Mutating an antibody Fv against an ANR family transcriptional regulator

The target was an ANR family transcriptional regulator from Pasteurellaceae, or possibly one domain of it. All structures and binding outcomes below came from a model, and none was measured.

Target sequence: MNKNINNFNRFKYYSEQAAKNERCGELQDAKEQWAIAELNAPGVKNREWCKYRAKFCERVLSKPF

Starting Fv: VH: EVQLQQSGPELVKPGASVKMSCKASGYTFTGYVANWVKQSHGKSLEWIGRIYTRKGQIFYNQKFKGKATLTVDKSSRTAHMELRSLTSADSALYFCVRRGNDKEQGGLYWGQGTTVTVSS VL: DILLTQSPAILSVSPGERVSFSCRASQSIFVQLHWYQQRTNGSPRLVIKYADILLSGIPSRFSGSGSGTDFTLSINSVESEDIADYYCQQKDISQNTFGGGTKLEIK

Computed backbone of the complex, before any changes:
């Protein structure tokens, strides 16, 4: 099956899942999903937000405890 | 390099309990999730549950509530799973699955597995 | 609960052939579908995440497609190192379901 999924649907999906994973402490998954959301983001503000959240997840992942 | 070392095989009698371990090395244990997966004869894979090491939140597959108990020891970077009231249906290979902060394998690591054999 | 049905149970192909693995979900999971390879006596290894994103270090002959309920893993020219069991997985925060697996054999 070949299905066309527009960028907004992908952005919405990945950003919502990233936020959900972030709240639950699945920070590696959240970081990955924010990066995918960034690639599909509508507009500069959304891209910058996704980038910022991915960096936040990476900072937490790099710290012990 | 991330390494997951699981405790050795267990041969136990019905009705007993077993507690197995999963020790991580090569990355920070805190801030990551430890998942446990059962692999039965015939290749079936079943998710048992996951524990978030930072906050201690636990999610269980409903099938395993009351059977499995997940804990973590942050000081030793070790996740544990205890299985209680063992029956022959619990004989399986049990994997610990964790994420690290490196890019190898997408940061997803499976332990070597702990074999549990329940026999009378 | 979400059920994942993999078919067929066994794929037997000649080296160099294209092979496709099918995974169907009992309800829509959008792109929450991941593929694993497990060689004999090995632990599972992630090959594809989110239906179509190839993991670093996995050969480009592997690809994934699909969304919603129907998903496919493909190998466009099978090599002997690809002999393994392949599993699909749906994962979210509180749920995690595996398909029953498909065994790949080389004639």
């Amino acid at each position: 099956m070949n299905k066309n999924i527009n960028n907004f649907n992908r952005f919405k999906y990945y950003s919502e899942q990233a936020a959900k994973n972030e709240r639950c402490g699945e920070l590696q998954d959240a970081k990955e999903q924010w990066a995918i959301a960034e690639l599909n983001a509508p507009g500069v503000k959304n891209r910058e937000w996704c980038k910022y959240r991915a960096k936040f997840c990476e900072r937490v992942l790099s710290k012990p405890f | 390099e991330v390494q997951l070392q699981q405790s050795g095989p267990e041969l136990v009698k019905p009705g007993a309990s077993v507690k197995m371990s999963c020790k991580a090395s090569g990355y920070t244990f805190t801030g990551y999730v430890a998942n446990w997966v059962k692999q039965s004869h015939g290749k079936s894979l079943e998710w048992i549950g996951r524990i978030y090491t930072r906050k201690g939140q636990i999610f269980y597959n409903q099938k395993f509530k009351g059977k499995a108990t997940l804990t973590v020891d942050k000081s030793s970077r070790t996740a544990h799973m205890e299985l209680r009231s063992l029956t022959s249906a619990d004989s399986a290979l049990y994997f610990c699955v964790r994420r690290g902060n490196d890019k190898e394998q997408g940061g997803l690591y499976w332990g070597q597995g702990t074999t549990v054999t329940v026999s009378s | 609960d979400i059920l994942l049905t993999q078919s067929p149970a066994i794929l037997s192909v000649s080296p160099g052939e294209r092979v496709s693995f099918s995974c169907r979900a009992s309800q829509s999971i959008f792109v929450q579908l991941h593929w694993y390879q497990q060689r004999t006596n090995g632990s599972p290894r992630l090959v594809i995440k989110y239906a179509d994103i190839l993991l670093s270090g996995i050969p480009s002959r592997f690809s994934g497609s699909g969304s919603g309920t129907d998903f496919t893993l493909s190998i466009n020219s099978v090599e002997s190192e690809d002999i393994a069991d392949y599993y699909c997985q749906q994962k979210d925060i509180s749920q995690n379901t595996f398909g029953g697996g498909t065994k790949l054999e080389i004639k």

HC and LC mark residues of the binder's heavy and light chains, and all other residues belong to the target. Numbering runs sequentially along each chain, without an antibody numbering scheme.

The starting design sat across a mostly helical surface. LC Phe30, LC Val31, LC Gln32 and LC Tyr50 covered the region around Tyr13 and Tyr14. HC Arg99, LC Lys49 and LC Lys91 formed salt bridges with an acidic patch made by Asp29 and Glu32. HC Tyr52 lay along the turn from Cys24 to Glu26, while HC Thr28 and HC Thr30 met the tail at Pro64 and Phe65. Each candidate was made from the baseline, meaning the best design so far, and compared with it.

Candidate 1. The mutation was LC tyrosine 50 to glutamine, in CDR-L2. The tyrosine had rested against Tyr14, Gln33 and Ile36 and hydrogen bonded to Gln33. Once glutamine was introduced, the Fv became a far weaker binder in the prediction, and the baseline stood. The model could not place this candidate reliably, so no new contacts could be assigned. Glutamine can hydrogen bond, but it probably could not replace a broad ring spanning aromatic and aliphatic neighbours.

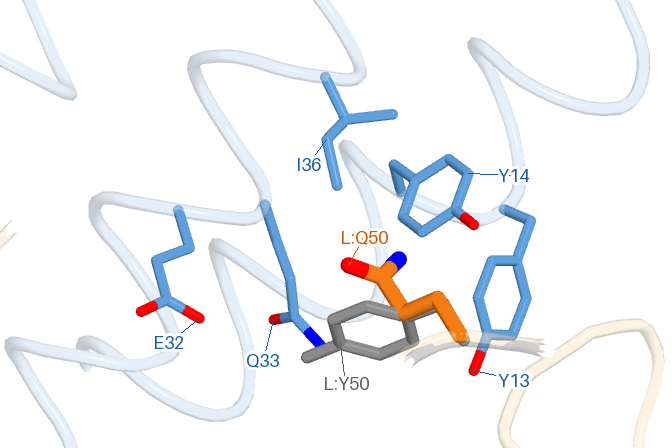
LC tyrosine 50 to glutamine, overlaid on the earlier pose near Tyr14, Gln33 and Ile36, with the old side chain gray, the new one orange and target residues blue. Each close-up shows one of several predicted models, with close polar atoms joined by dashes; the text goes by what most predictions agree on, which may be fewer bonds.

Candidate 2. HC threonine 28, which touched Pro64 from CDR-H1, was changed to arginine. Set against the baseline, the candidate was predicted to bind about the same, and it was not kept. The arginine found no lasting partner, and HC Val33 lost contact with Glu26. Both lost contacts therefore seemed to matter little.

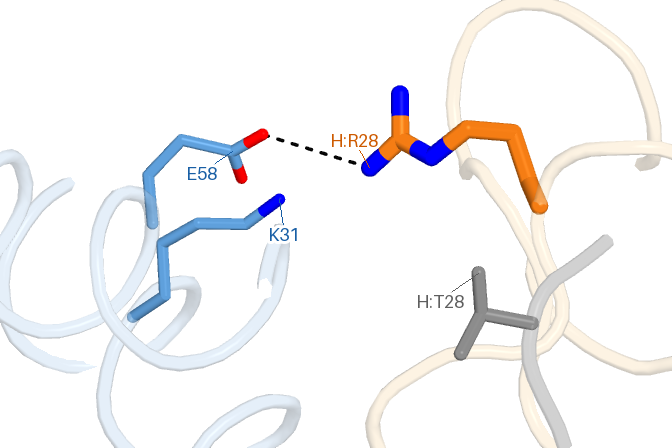
HC threonine 28 to arginine, with the old binder overlaid on the new pose and Lys31 and Glu58 drawn.

Candidate 3. Two mutations came together: HC phenylalanine 29 to glutamate and LC valine 31 to tyrosine. The phenylalanine had no regular contact with the target, while the valine, in CDR-L1, touched Tyr14. The computed outcome was a gain, and both mutations entered the baseline. HC Glu29 also stayed clear of the target, but LC Tyr31 reached Arg10, Tyr13 and Tyr14. Hydrogen bonds appeared from HC Tyr52 to Glu26, HC Arg54 to the Val60 backbone and LC Tyr50 to Glu32, while the HC contacts with Cys24 and from HC Val33 to Glu26 were lost. An aromatic ring suits tyrosine and arginine neighbours, which offered a plausible explanation, although neither mutation was tested alone.

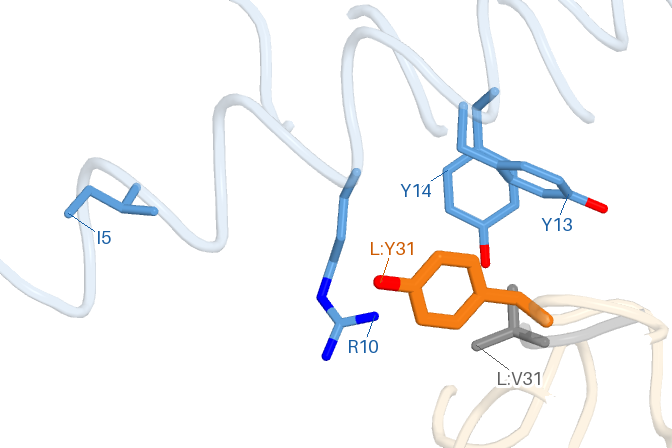
LC valine 31 to tyrosine, beside Arg10, Tyr13 and Tyr14.

Candidate 4. HC lysine 103, in CDR-H3, had no consistent target partner and was changed to glycine. Edited this way, the Fv was expected to bind about as strongly, so the baseline was retained. The glycine made no contact either, and HC Lys74 slipped away from Phe65. The lysine side chain apparently contributed little, despite its place in a binding loop.

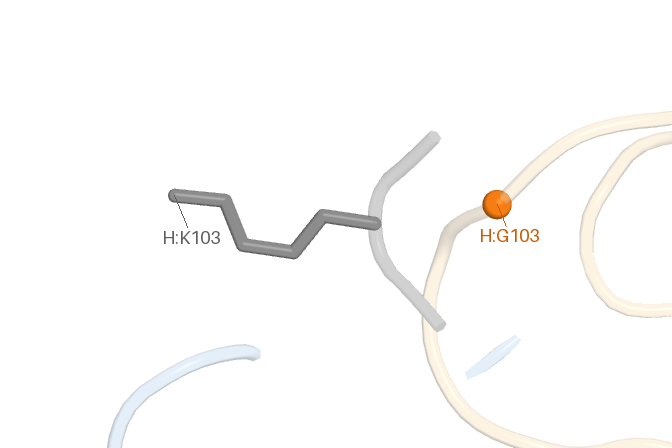
HC lysine 103 to glycine, with the old binder overlaid on the new pose and no target residue near enough to draw.

Candidate 5. The mutation was LC aspartate 52 to tyrosine, at a CDR-L2 position that formed a salt bridge with Arg10. According to the model, it probably left the Fv binding less tightly, and it was dropped. The tyrosine only grazed Arg10, and the contact between HC Lys74 and Phe65 again disappeared. A ring can stack against arginine, but here it seemed a poor substitute for an opposite charge.

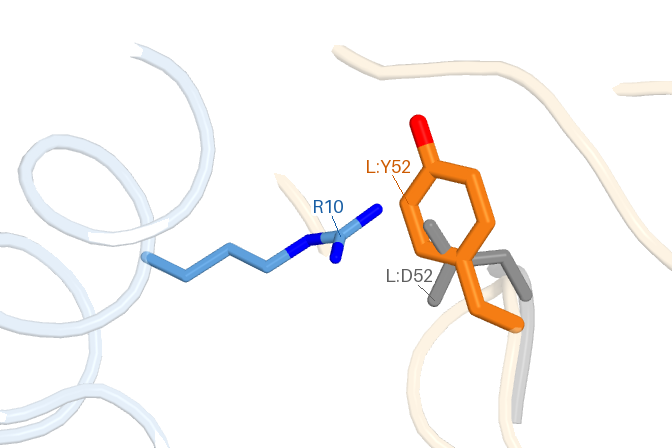
LC aspartate 52 to tyrosine, beside Arg10.

Candidate 6. Next door, LC isoleucine 53, which lay against Ile36, was changed to alanine. As a result, predicted affinity was lost, and the isoleucine stayed. Alanine no longer reached the target, and a new contact between HC Glu29 and Ser62 did not compensate. The likely cost was the hydrophobic cover over Ile36, which a methyl group was too short to provide.

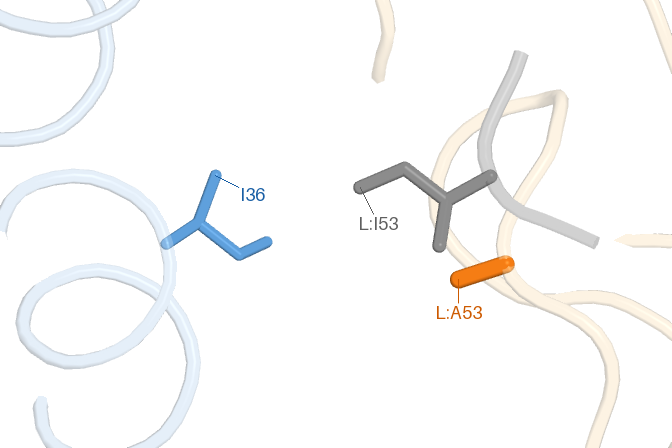
LC isoleucine 53 to alanine, beside Ile36.

Candidate 7. This candidate combined LC glutamine 32 to threonine with LC tyrosine 50 to valine. The glutamine had leaned on Tyr13 and hydrogen bonded to Tyr13 and Gln17. The tyrosine had touched Tyr14, Glu32, Gln33 and Ile36, with a hydrogen bond to Glu32. With both mutations introduced, the Fv became a weaker binder in the model, and neither was kept. It also adopted a different pose, with LC Thr32 hydrogen bonding to Gln28 and touching Leu61, and LC Val50 meeting Ser62. The two effects could not be separated, but together with candidate 1 this suggested that the ring of LC Tyr50 helped fix the pose.

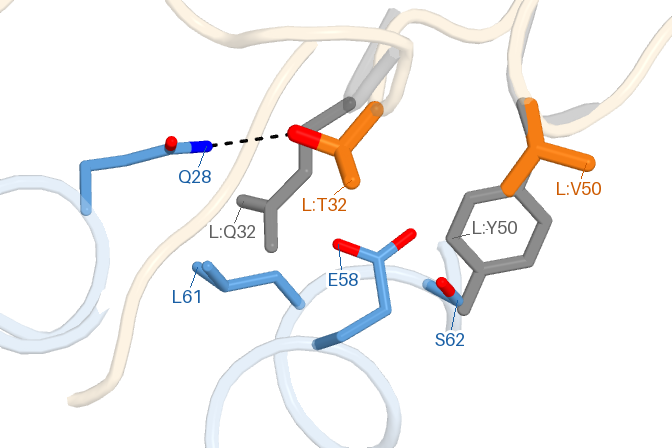
LC glutamine 32 to threonine and LC tyrosine 50 to valine, with the old binder overlaid on the new pose near Gln28, Leu61 and Ser62.

Candidate 8. The mutations were HC asparagine 101 to threonine and LC aspartate 92 to asparagine. From CDR-H3, the asparagine had hydrogen bonded to Lys31 and Glu58 and touched Leu61, whereas the aspartate had no stable contact. Against the baseline, this candidate was computed to bind more weakly and was set aside. HC Thr101 kept the Leu61 contact without the hydrogen bonds, and LC Asn92 stayed off the target. Losing an amide that can both donate and accept hydrogen bonds was a plausible cause, though the LC charge change might also have contributed.

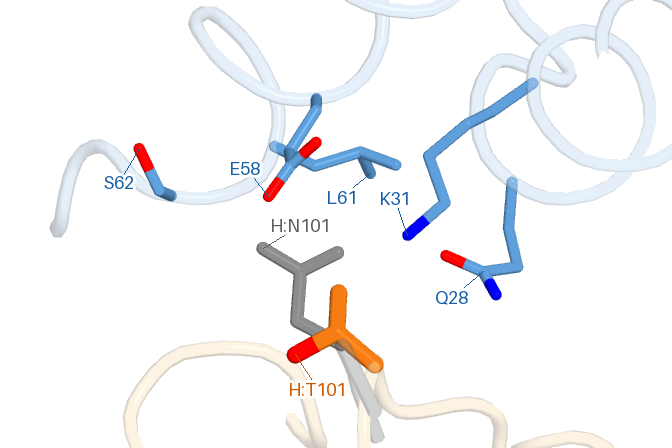
HC asparagine 101 to threonine, near Lys31, Glu58 and Leu61.

Candidate 9. HC threonine 30 to phenylalanine was paired with HC glycine 100 to threonine. The old threonine had touched Phe65, and the glycine backbone had hydrogen bonded to Gln28. The predicted outcome, relative to the baseline, was a wash, and neither mutation was carried forward. HC Phe30 did not settle on the target, and HC Thr100 merely brushed Gln28. Either the lost contacts were minor or the mutations offset each other.

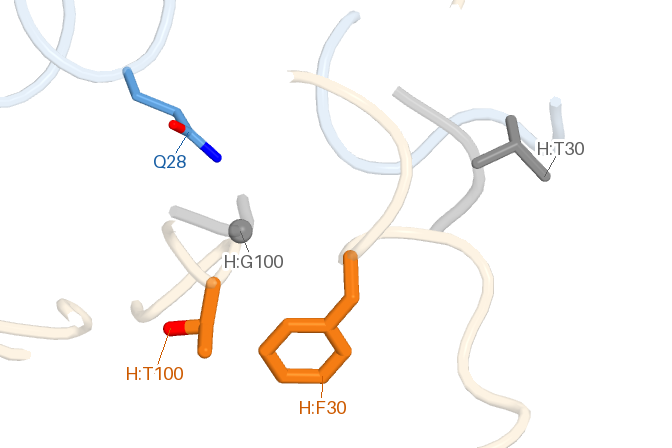
HC threonine 30 to phenylalanine and HC glycine 100 to threonine, with the old binder overlaid on the new pose and Gln28 drawn.

Candidate 10. The mutation was LC tyrosine 31 to asparagine, replacing the ring that lay against Arg10, Tyr13 and Tyr14. With this change, the Fv was expected to bind less strongly, so the tyrosine remained. The asparagine offered only a hydrogen bond to Tyr14. HC Phe59 gained contact with Cys24, but the salt bridge from LC Asp52 to Arg10 was lost, as were the links from HC Arg54 to Val60 and HC Lys74 to Phe65. Alongside the earlier valine, this suggested that the site favored a large aromatic surface, which perhaps also steadied Arg10.

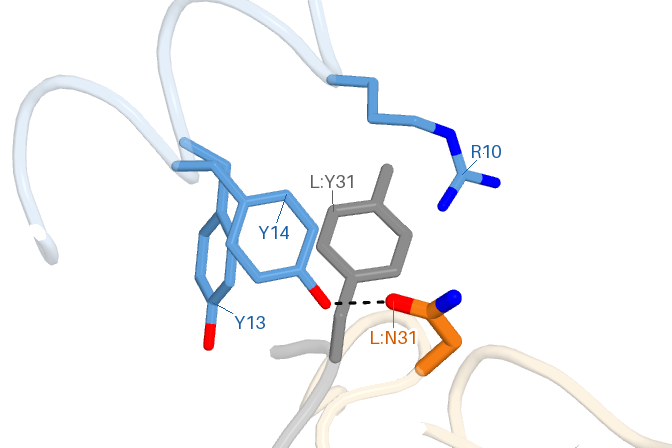
LC tyrosine 31 to asparagine, beside Arg10, Tyr13 and Tyr14.

Candidate 11. HC glycine 31, in CDR-H1, had only skimmed Gln28 and Leu61, and was changed to histidine. The model indicated that this probably left the Fv binding more tightly, and the candidate became the baseline. The histidine nestled against Leu61 and Phe65 and hydrogen bonded to the Lys63 backbone, while its own backbone bonded to Gln28. HC Arg99 gained a hydrogen bond to the Gln28 backbone, and HC Arg54 lost its bond to Val60. A ring with polar nitrogens seemed well suited to a space bordered by hydrophobic side chains and exposed backbone.

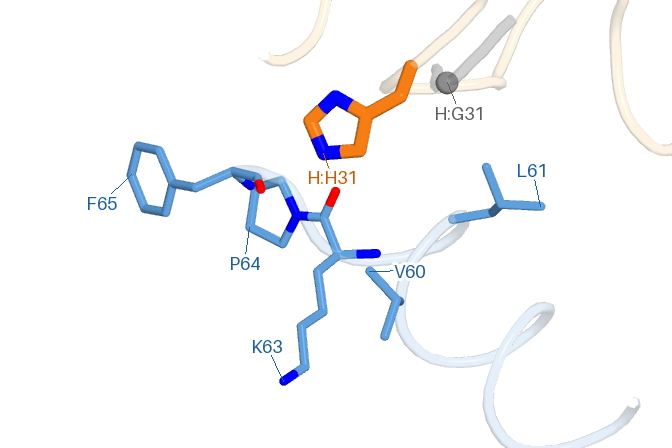
HC glycine 31 to histidine, near Leu61, Lys63 and Phe65.

Candidate 12. HC threonine 30, which by now rested against Pro64, was changed to leucine. Modelled affinity fell as a result, and the threonine was retained. Leucine still touched Pro64, so the contacts did not explain the loss. Size alone was a doubtful explanation, since phenylalanine had been tolerated here in candidate 9, albeit with a second mutation and before HC His31 arrived.

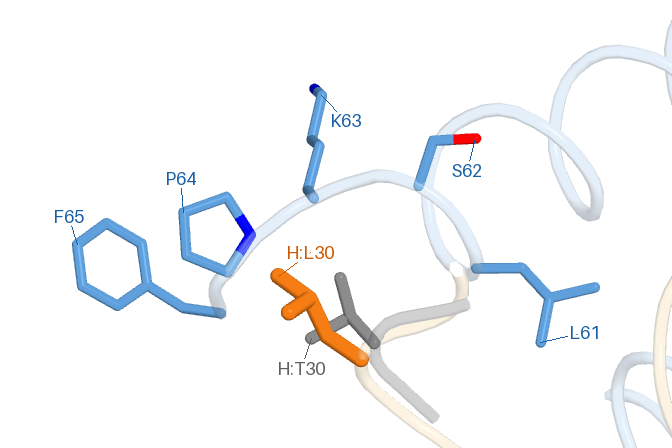
HC threonine 30 to leucine, near Pro64 and Phe65.

Candidate 13. The mutation was HC lysine 55 to asparagine, at a CDR-H2 position with no persistent target contact. Once it was introduced, the Fv became a tighter binder in the prediction, and the mutation joined the baseline. The asparagine did not engage the target either, but neighbouring HC Arg54 now hydrogen bonded to the Gly25 backbone and lay against Leu27. The benefit was presumably indirect, through a change in loop shape or the removal of a positive charge beside that arginine.

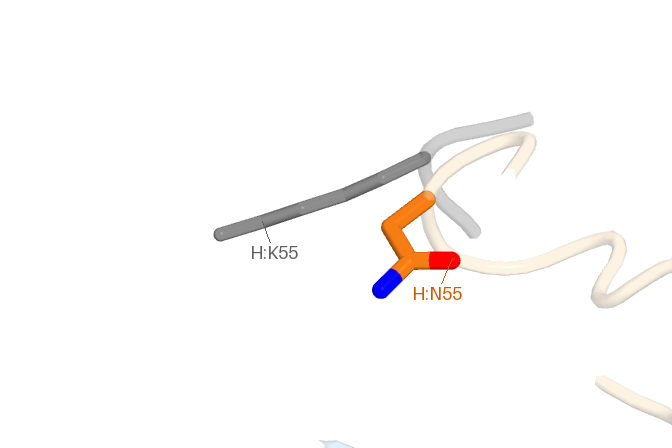
HC lysine 55 to asparagine, with no target residue near enough to draw.

Candidate 14. HC glycine 100 to proline was combined with LC isoleucine 29 to serine. The glycine had been in marginal contact with Gln28, and the isoleucine with Tyr13. Compared with the baseline, the candidate was predicted to bind far more weakly, and both mutations were discarded. Proline still just reached Gln28, while serine left the target. HC His31 lost its hydrogen bonds to Gln28 and Lys63, and HC Arg54 its bond to Gly25. New contacts from HC Val33, HC Tyr52 and LC Ile93, to Glu26, Gly25 and Lys20 respectively, did not make up for this. Proline may have constrained CDR-H3 in a way the earlier threonine had not, or serine may have removed hydrophobic support for CDR-L1.

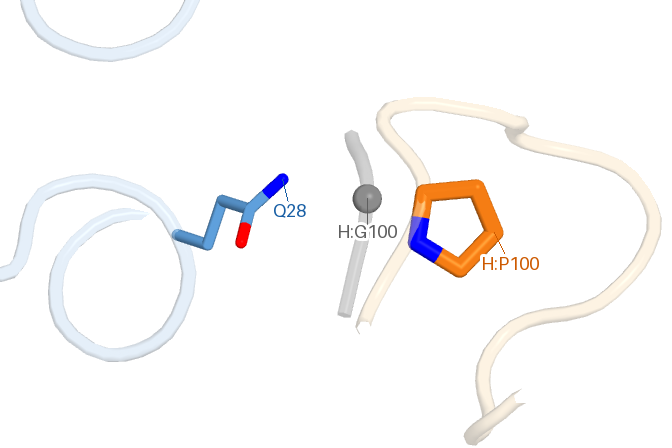
HC glycine 100 to proline, beside Gln28.

Candidate 15. The mutation was LC glutamine 32 to aspartate, at a residue that leaned on Tyr13 and hydrogen bonded to it. The computed outcome was a wash, and the baseline stayed. The shorter aspartate made only glancing contact with Tyr13, so the glutamine's interactions appeared dispensable. This made the loss of LC Tyr50 the likelier cause in candidate 7, although threonine at LC position 32 was never tested alone.

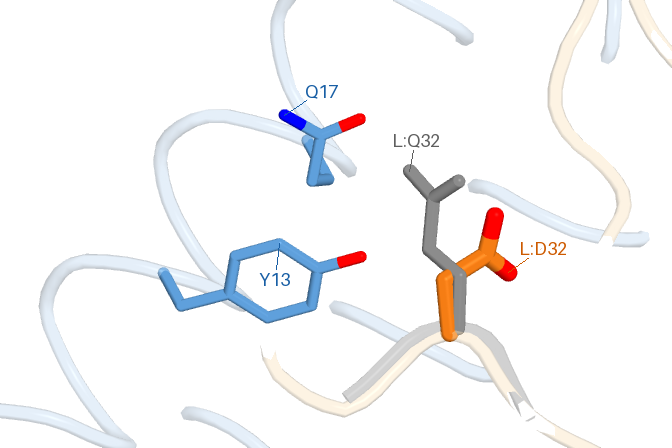
LC glutamine 32 to aspartate, near Tyr13 and Gln17.

The best design overall was candidate 13, which carried HC Glu29, HC His31, HC Asn55 and LC Tyr31. It was predicted to bind far better than the starting design, with a confidently modelled interface.

Final Fv: VH: EVQLQQSGPELVKPGASVKMSCKASGYTETHYVANWVKQSHGKSLEWIGRIYTRNGQIFYNQKFKGKATLTVDKSSRTAHMELRSLTSADSALYFCVRRGNDKEQGGLYWGQGTTVTVSS VL: DILLTQSPAILSVSPGERVSFSCRASQSIFYQLHWYQQRTNGSPRLVIKYADILLSGIPSRFSGSGSGTDFTLSINSVESEDIADYYCQQKDISQNTFGGGTKLEIK

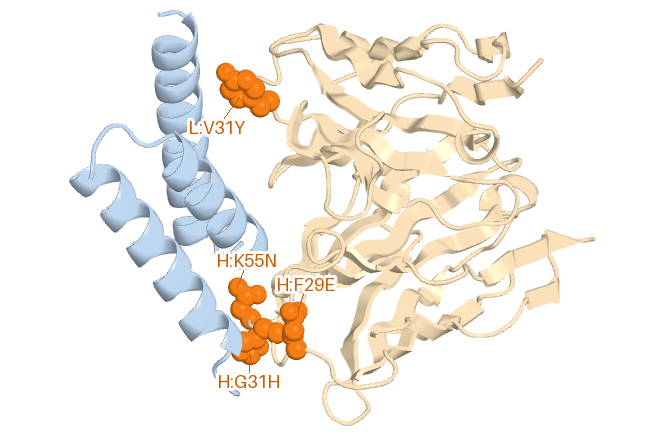
The whole final complex, with the target pale blue, the binder pale orange and side chains that differ from the start as orange spheres.

For this target, the predictions favored aromatic rings on the LC side: tyrosine at LC 50 over Tyr14, Glu32, Gln33 and Ile36, and tyrosine at LC 31 against Arg10, Tyr13 and Tyr14. Beside them, they favored a negative charge at LC 52 for Arg10 and a substantial hydrophobic side chain at LC 53 for Ile36. On the HC side, they favored histidine at HC 31 against the tail, asparagine over lysine at HC 55 and, less certainly, asparagine at HC 101 near Lys31. HC Arg99, LC Lys49 and LC Lys91 faced the acidic patch in both the starting and final designs, but their value was never tested.

The predictions argued against replacing either of those tyrosines with a smaller residue, removing the charge at LC 52, trimming LC 53, putting leucine at HC 30, or combining proline at HC 100 with serine at LC 29. HC 28, HC 103 and LC 32 each tolerated a substitution, with no predicted benefit.